User: The target is an RNA-binding protein from Bacteroidota, possibly a single domain of it.

Target sequence: MRRSKGQPIGEVIKELLKNYDITSKFNEAHIITSWDKLMGPSVTKYTVKIEVEKRILFVKLSNAALKQELSYARQKIKKMLNDEVGEEVLLDVRIY

Starting antibody Fv: VH: EVQLQQSGPVLVKPGASVKISCKASGYIFFLFFMHWVRQSNGKSLEWIGRIAPANGATSYKHNFKDKASLTVDKSSSTAYMELHSLTSEDSAVYYCARFADDYWGQGTTLTVSS VL: QAVVTQESALTTSPGETVTLTCRSSTGAITEDNYANWVQEKPDHLFTGLIAGTDRRVPGVPARFSGSLIGDKAALTITGAQTEDEAIYFCALLFKDYTVFGGGTKLTVL

Structure prediction before any mutation:
Amino acid sequence: MRRSKGQPIGEVIKELLKNYDITSKFNEAHIITSWDKLMGPSVTKYTVKIEVEKRILFVKLSNAALKQELSYARQKIKKMLNDEVGEEVLLDVRIY
Amino acid sequence: EVQLQQSGPVLVKPGASVKISCKASGYIFFLFFMHWVRQSNGKSLEWIGRIAPANGATSYKHNFKDKASLTVDKSSSTAYMELHSLTSEDSAVYYCARFADDYWGQGTTLTVSS
Amino acid sequence: QAVVTQESALTTSPGETVTLTCRSSTGAITEDNYANWVQEKPDHLFTGLIAGTDRRVPGVPARFSGSLIGDKAALTITGAQTEDEAIYFCALLFKDYTVFGGGTKLTVL
Repeated sequence: MRRSKGQPIGEVIKELLKNYDITSKFNEAHIITSWDKLMGPSVTKYTVKIEVEKRILFVKLSNAALKQELSYARQKIKKMLNDEVGEEVLLDVRIY
Repeated sequence: EVQLQQSGPVLVKPGASVKISCKASGYIFFLFFMHWVRQSNGKSLEWIGRIAPANGATSYKHNFKDKASLTVDKSSSTAYMELHSLTSEDSAVYYCARFADDYWGQGTTLTVSS
Repeated sequence: QAVVTQESALTTSPGETVTLTCRSSTGAITEDNYANWVQEKPDHLFTGLIAGTDRRVPGVPARFSGSLIGDKAALTITGAQTEDEAIYFCALLFKDYTVFGGGTKLTVL
């Protein structure tokens, strides 16, 4: 996005916040689609709900063993998803 | 598509140590625990332990804590079980397995001859 | 540590429905125990049948079904076939360890 000089500071701030919100929503959507792409059918088959809230990925699984197993891999999952997007979108991954 | 390929049969003398391998393919290795199980001749299955490849964390059945050591090599997607101070009572078929999806390796026969 | 108990042997006939059970010493089996069922055929051939109470492993015949019945996990074979003659093990998850039952020898006559 481009801003011309001489605009009131309030308008510049509003445009920055709008662009940040759009980019943030795009990155969150990219994380969610990357889950299906990267985790494979053995994981996605059991994924009931997936969402990003306040830079935390929340994943609900219908498989009790997989909940435990993925909890040991949370940091590697976070790194893998952030690397796919190309920036640090997620601060944490929580599996329930 | 998921495959768990174990190393071949082993014949050793009492007191030896052995290392059994389980090469995984067809999935992301660090996502799933690797479990180890044995079946002695004509007996039920015994759970030995499991390892989380993502961080190397292990859990063992109490009677195997001094018998078995579980490790992984993430670069080759291979899990290992080392068995120590072998006796004839350790003669069995040893399996690696993914418990969450109930996939099993083909088994490794260990014979400890007196 | 938990003890997992199965029938030692059952006999059925081709076409009949048979139910194998799995009981835990710790109390009623729940979904958190993630009951698995494994078939053993001659020469130590193990094939996973059921993962997590009721989910058939891909490629397993539809005649095999899993469930929770009362306090137990159950494997039901609807319309047993002669090739179903095997030993069947249940395995239960207890937070961070797993326990196998003693196995049920199923004879199909």

All structures and outcomes here come from computation, not from laboratory measurement.

The first trial is H:Ala52Leu, with each chain numbered sequentially, H: and L: marking the heavy and light chains, and target residues unprefixed. What happens?

Expert: Predicted binding is far weaker. H:Ala52, in CDR-H2, rests against Tyr72, and with leucine the antibody cannot be placed reliably. There may be room for only a small side chain.

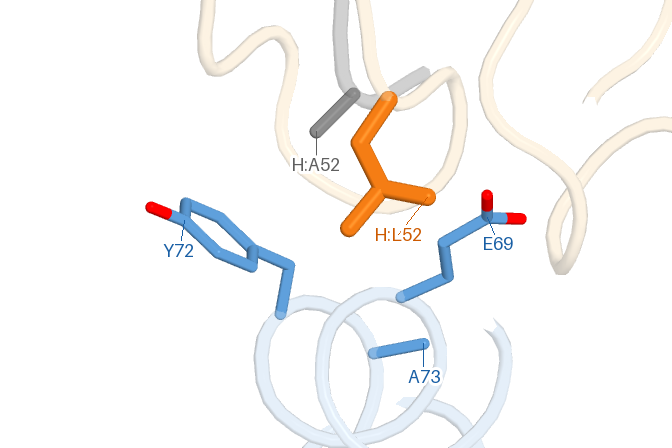
H:Ala52Leu is overlaid on the earlier pose near Glu69, Tyr72 and Ala73, with the old side chain gray, the new one orange and target residues blue. Throughout, dashed lines are the polar contacts of just the one model drawn; the text goes by what most predictions agree on, which may be fewer bonds.

User: What about L:Arg55Lys with L:Lys95Asp?

Expert: The pair gives a predicted gain and becomes the baseline. In CDR-L2, lysine keeps arginine's contact with Tyr46 and adds Ser62 and Asn63. In CDR-L3, aspartate only grazes Gln68, losing a backbone hydrogen bond. Elsewhere, H:Phe99 picks up Ala65 and Leu66. The added packing may help, but neither substitution can be credited alone.

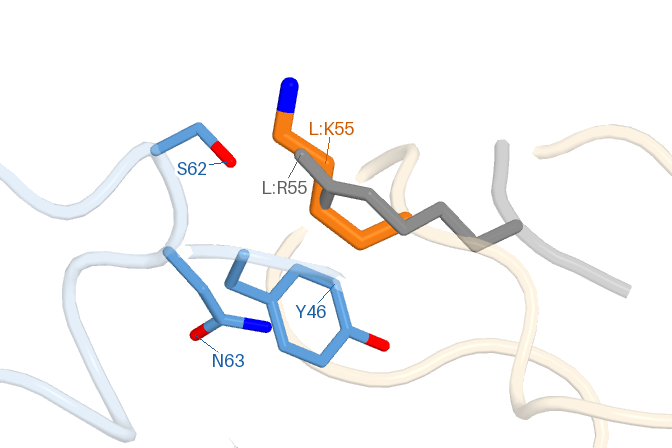
L:Arg55Lys is shown with Tyr46, Ser62 and Asn63.

User: And H:Phe33Tyr with H:Asn55Met?

Expert: This is a far poorer predicted binder, with no dependable pose. In the baseline, H:Phe33 of CDR-H1 lies against Glu69 and Tyr72 and has a backbone hydrogen bond to Glu69, while H:Asn55 of CDR-H2 just brushes Tyr72. This trial cannot separate their effects.

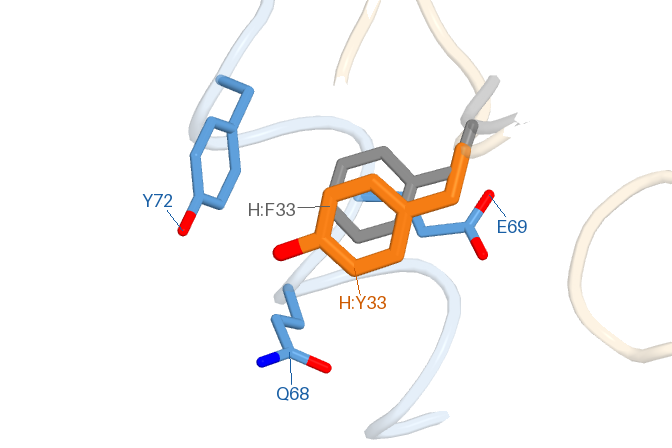
H:Phe33Tyr is overlaid on the earlier pose beside Gln68, Glu69 and Tyr72.

User: How does H:Phe33Ile fare?

Expert: It brings a large predicted loss, and the complex becomes uncertain. Isoleucine is hydrophobic too, but its branched shape probably cannot replace a flat ring against Glu69 and Tyr72.

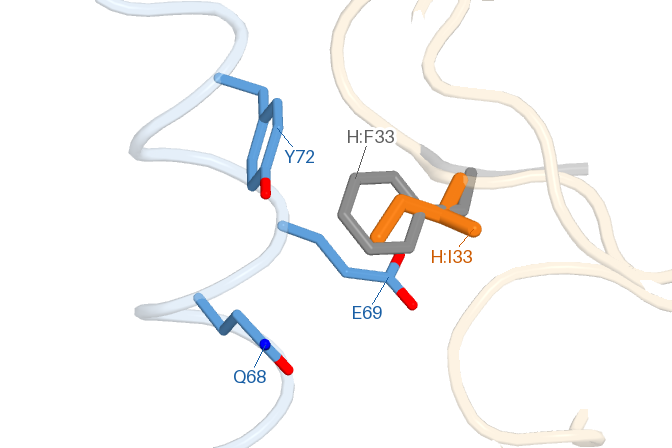
H:Phe33Ile is superimposed on the earlier pose near Gln68, Glu69 and Tyr72.

User: What does H:Phe99Glu do?

Expert: Predicted binding is much weaker, with no reliable placement. H:Phe99, in CDR-H3, touches Tyr46, Ala65, Leu66 and Glu69. Glutamate would remove that aromatic packing and put a negative charge near Glu69, both plausibly costly.

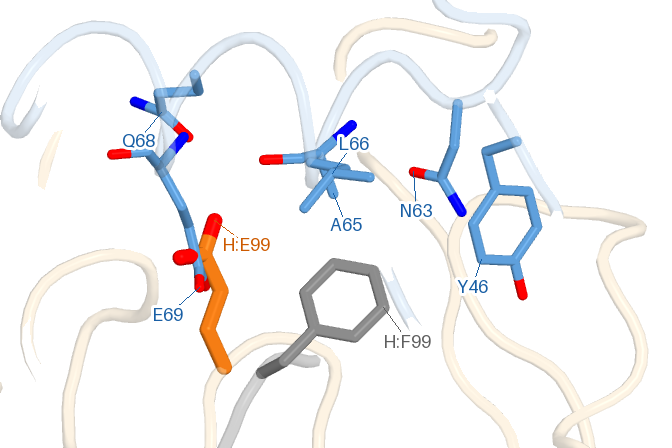
H:Phe99Glu is overlaid on the earlier pose among Tyr46, Ala65, Leu66 and Glu69.

User: And H:Leu31Asn?

Expert: The predicted loss is large. H:Leu31, in CDR-H1, nestles among Met39, Leu70 and Ile77, and the variant has no trustworthy pose. A polar amide probably suits this greasy patch poorly.

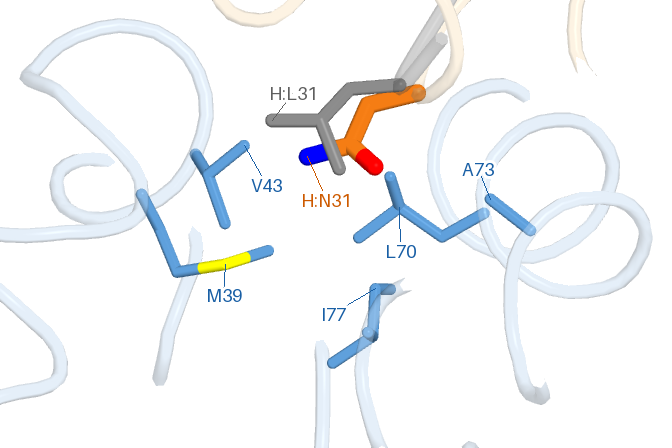
H:Leu31Asn is set on the earlier pose with Met39, Leu70 and Ile77.

User: What follows from H:Phe33Leu with H:Asp102Gln?

Expert: Predicted binding is weaker. Leucine retains the contacts with Glu69 and Tyr72, including the backbone hydrogen bond, and H:102 in CDR-H3 has no lasting contact before or after. Elsewhere, H:Ala57 leaves Tyr72 while H:Ala100 gains backbone hydrogen bonds. These mixed changes do not clearly explain the loss.

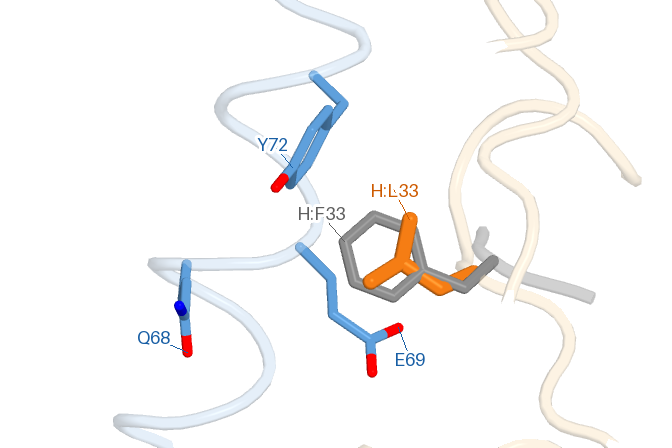
H:Phe33Leu appears beside Gln68, Glu69 and Tyr72.

User: How about H:Phe33Gln with H:His35Asn?

Expert: Together they make a much poorer predicted binder, without a credible pose. CDR-H1 gives up both the ring against Tyr72 and a histidine lightly touching Glu69. Either change could be responsible.

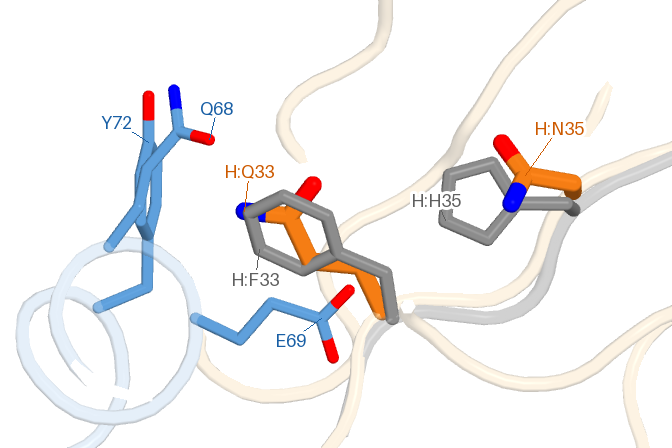
H:Phe33Gln and H:His35Asn are overlaid on the earlier pose near Gln68, Glu69 and Tyr72.

User: What happens with L:Leu93Arg?

Expert: Predicted binding is stronger, and this becomes the baseline. The CDR-L3 leucine hardly reaches Gln68, whereas arginine hydrogen-bonds to it and forms a salt bridge with Glu69. A long, positive side chain appears to suit this polar stretch of helix.

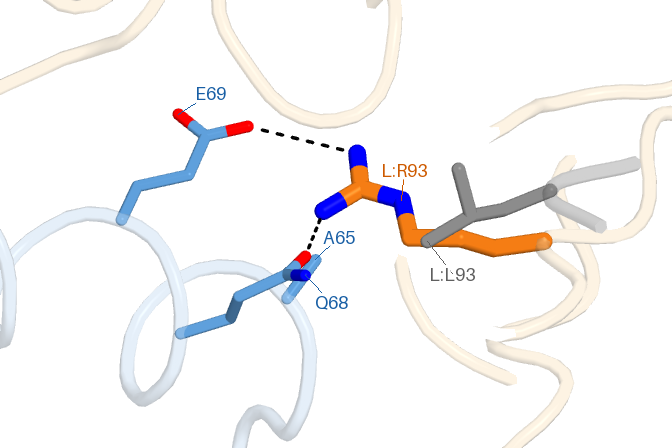
L:Leu93Arg is shown with Ala65, Gln68 and Glu69.

User: And H:Leu31Ser with H:Phe32Trp?

Expert: A large predicted loss follows, with no reliable complex. Serine removes hydrophobic bulk from Met39, Leu70 and Ile77, while tryptophan may crowd the spot where H:Phe32 meets Val43 and Leu66. Their contributions cannot be told apart.

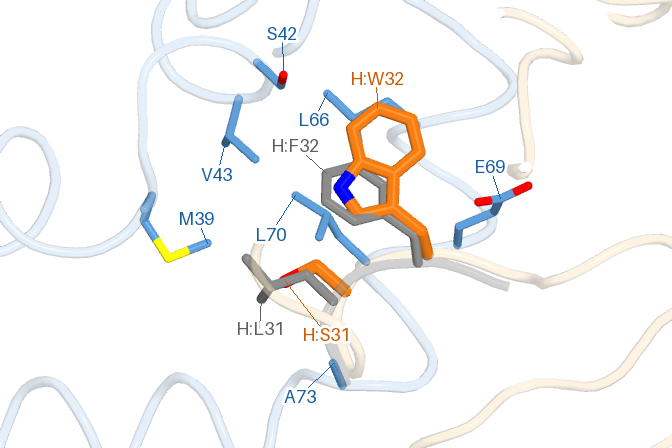
H:Leu31Ser and H:Phe32Trp are superimposed on the earlier pose near Met39, Val43, Leu66 and Leu70.

User: What does H:Phe30Asp do?

Expert: It makes predicted binding far weaker. The CDR-H1 phenylalanine lies against Ala73 and Lys76. Aspartate forms a salt bridge with Lys76 but loses Ala73, and the pose shifts, parting H:Leu31 from Leu70 and H:Phe32 from Leu66. The charge pair apparently cannot repay the lost packing.

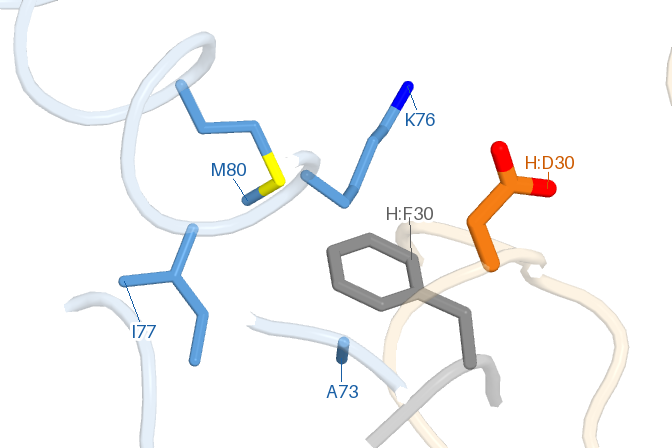
H:Phe30Asp appears with Ala73, Lys76, Ile77 and Met80.

User: And H:Phe30Met?

Expert: This too is a far poorer predicted binder. Methionine keeps Lys76 but loses Ala73, and the hydrogen bonds from H:His35 to Glu69 and H:Arg50 to Tyr72 disappear. Both replacements suggest that the ring's shape matters, beyond hydrophobicity alone.

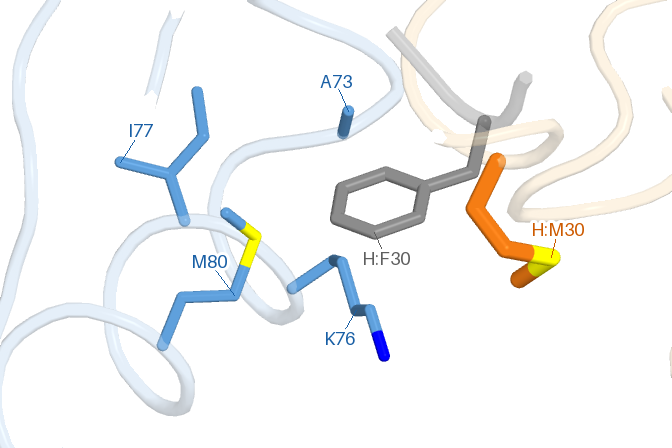
H:Phe30Met is drawn beside Ala73, Lys76, Ile77 and Met80.

User: How does H:Arg98Asn fare?

Expert: It gives a predicted loss. The CDR-H3 arginine hydrogen-bonds to Ser42, while the shorter asparagine makes no persistent contact. Hydrogen bonds from H:His35 to Glu69 and L:Arg56 to Lys45 also go, so the cause need not be local.

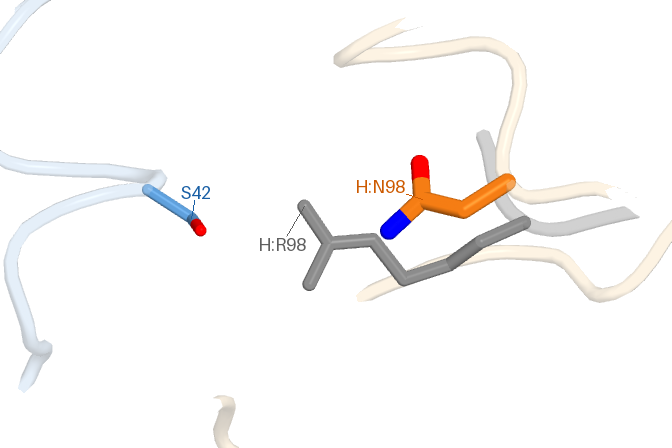
H:Arg98Asn is shown with Ser42.

User: What about H:Phe99Trp with L:Asp96Leu?

Expert: Predicted binding is much weaker. Tryptophan loses phenylalanine's packing against Leu66 and Glu69, while the CDR-L3 leucine reaches Gln68, which aspartate does not. H:Arg50 also loses its hydrogen bond to Tyr72. The bigger ring may fit poorly, though neither substitution is tested alone.

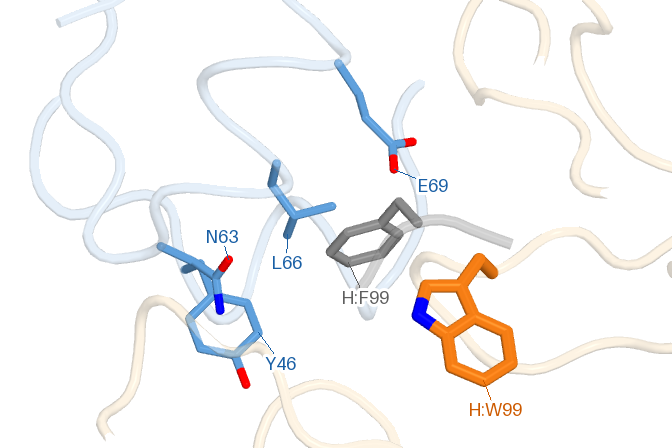
H:Phe99Trp appears among Tyr46, Asn63, Leu66 and Glu69.

User: And H:Phe32Arg?

Expert: The result is a large predicted loss and an uncertain pose. Phenylalanine covers Val43 and Leu66, nonpolar residues that probably offer nothing to offset burying a charge.

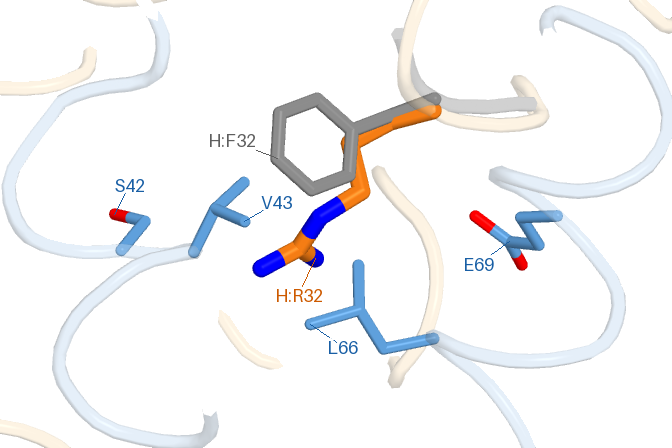
H:Phe32Arg is overlaid on the earlier pose near Ser42, Val43, Leu66 and Glu69.

User: What does H:Phe33Tyr do by itself?

Expert: Even alone, it yields a far poorer predicted binder with no dependable placement. Tyrosine adds only a hydroxyl, which suggests that the site by Glu69 and Tyr72 tolerates little extra length or polarity.

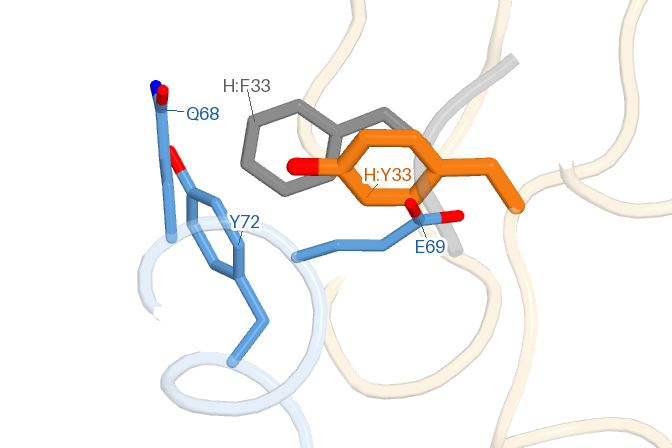
H:Phe33Tyr is shown with Gln68, Glu69 and Tyr72.

User: How about H:Arg98Ser?

Expert: Predicted binding is essentially unchanged, and the baseline stays. The Ser42 hydrogen bond goes, as with asparagine, but the pose shifts and L:Glu31 and L:Asp32 gain hydrogen bonds involving Tyr46, Asn63 and Ala64. These may compensate, so arginine's bond appears replaceable.

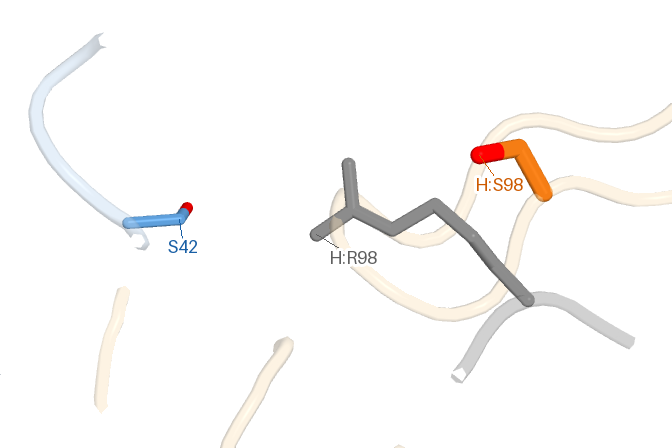
H:Arg98Ser is drawn beside Ser42.

User: And H:Ala100Ile?

Expert: This is a better predicted binder and becomes the baseline. The CDR-H3 alanine only skims Ala65 and Glu69, whereas isoleucine presses against both and Leu66, probably filling spare space. H:Asp101 also gains a salt bridge with Lys45, and H:Phe30 reaches Met80.

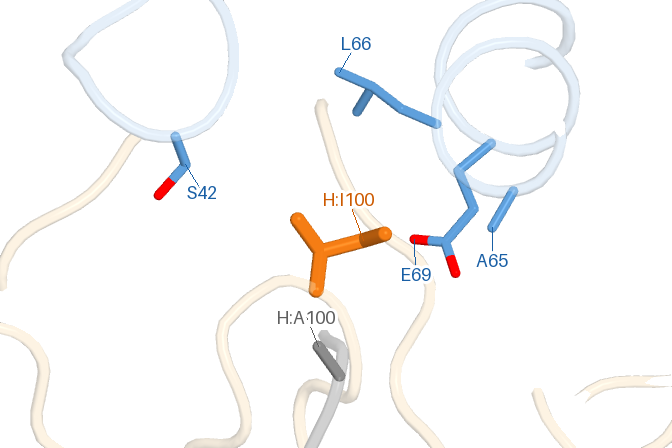
H:Ala100Ile is shown near Ala65, Leu66 and Glu69, with the earlier binder overlaid on the new pose.

User: Which design is best overall, and what does this target want?

Expert: The best carries L:Arg55Lys, L:Lys95Asp, L:Leu93Arg and H:Ala100Ile. Its predicted binding is far stronger than the starting design's, and its interface is modelled with confidence.

Final Fv: VH: EVQLQQSGPVLVKPGASVKISCKASGYIFFLFFMHWVRQSNGKSLEWIGRIAPANGATSYKHNFKDKASLTVDKSSSTAYMELHSLTSEDSAVYYCARFIDDYWGQGTTLTVSS VL: QAVVTQESALTTSPGETVTLTCRSSTGAITEDNYANWVQEKPDHLFTGLIAGTDKRVPGVPARFSGSLIGDKAALTITGAQTEDEAIYFCALRFDDYTVFGGGTKLTVL

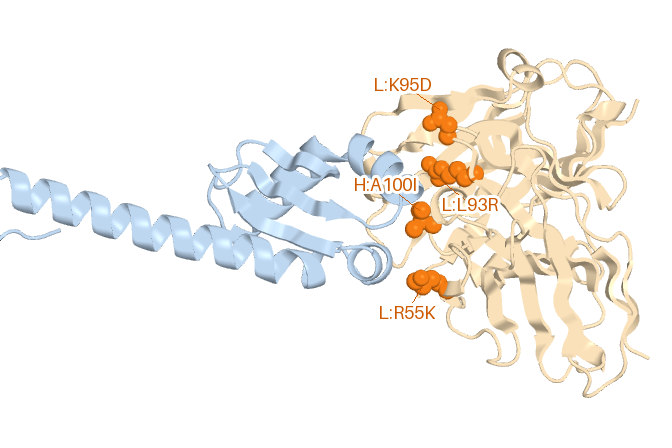
The whole complex shows the target in pale blue and the binder in pale orange, with side chains that differ from the start as orange spheres.

The predictions favor a hydrophobic CDR-H1 fitted closely to the target's helices: H:Phe30 against Ala73, Lys76 and Met80, H:Leu31 among Met39, Leu70 and Ile77, H:Phe32 over Val43 and Leu66, and H:Phe33 against Glu69 and Tyr72. They also favor a small residue at H:52, phenylalanine at H:99, aliphatic bulk at H:100 and arginine at L:93 to pair with Glu69.

They disfavor polar or charged replacements at the hydrophobic positions, even when a salt bridge results, and extra bulk beside Tyr72. Seemingly mild swaps of the rings at H:30 and H:33 also bring large predicted losses. The gains traceable to one substitution both come from extending a side chain that only just reaches the target.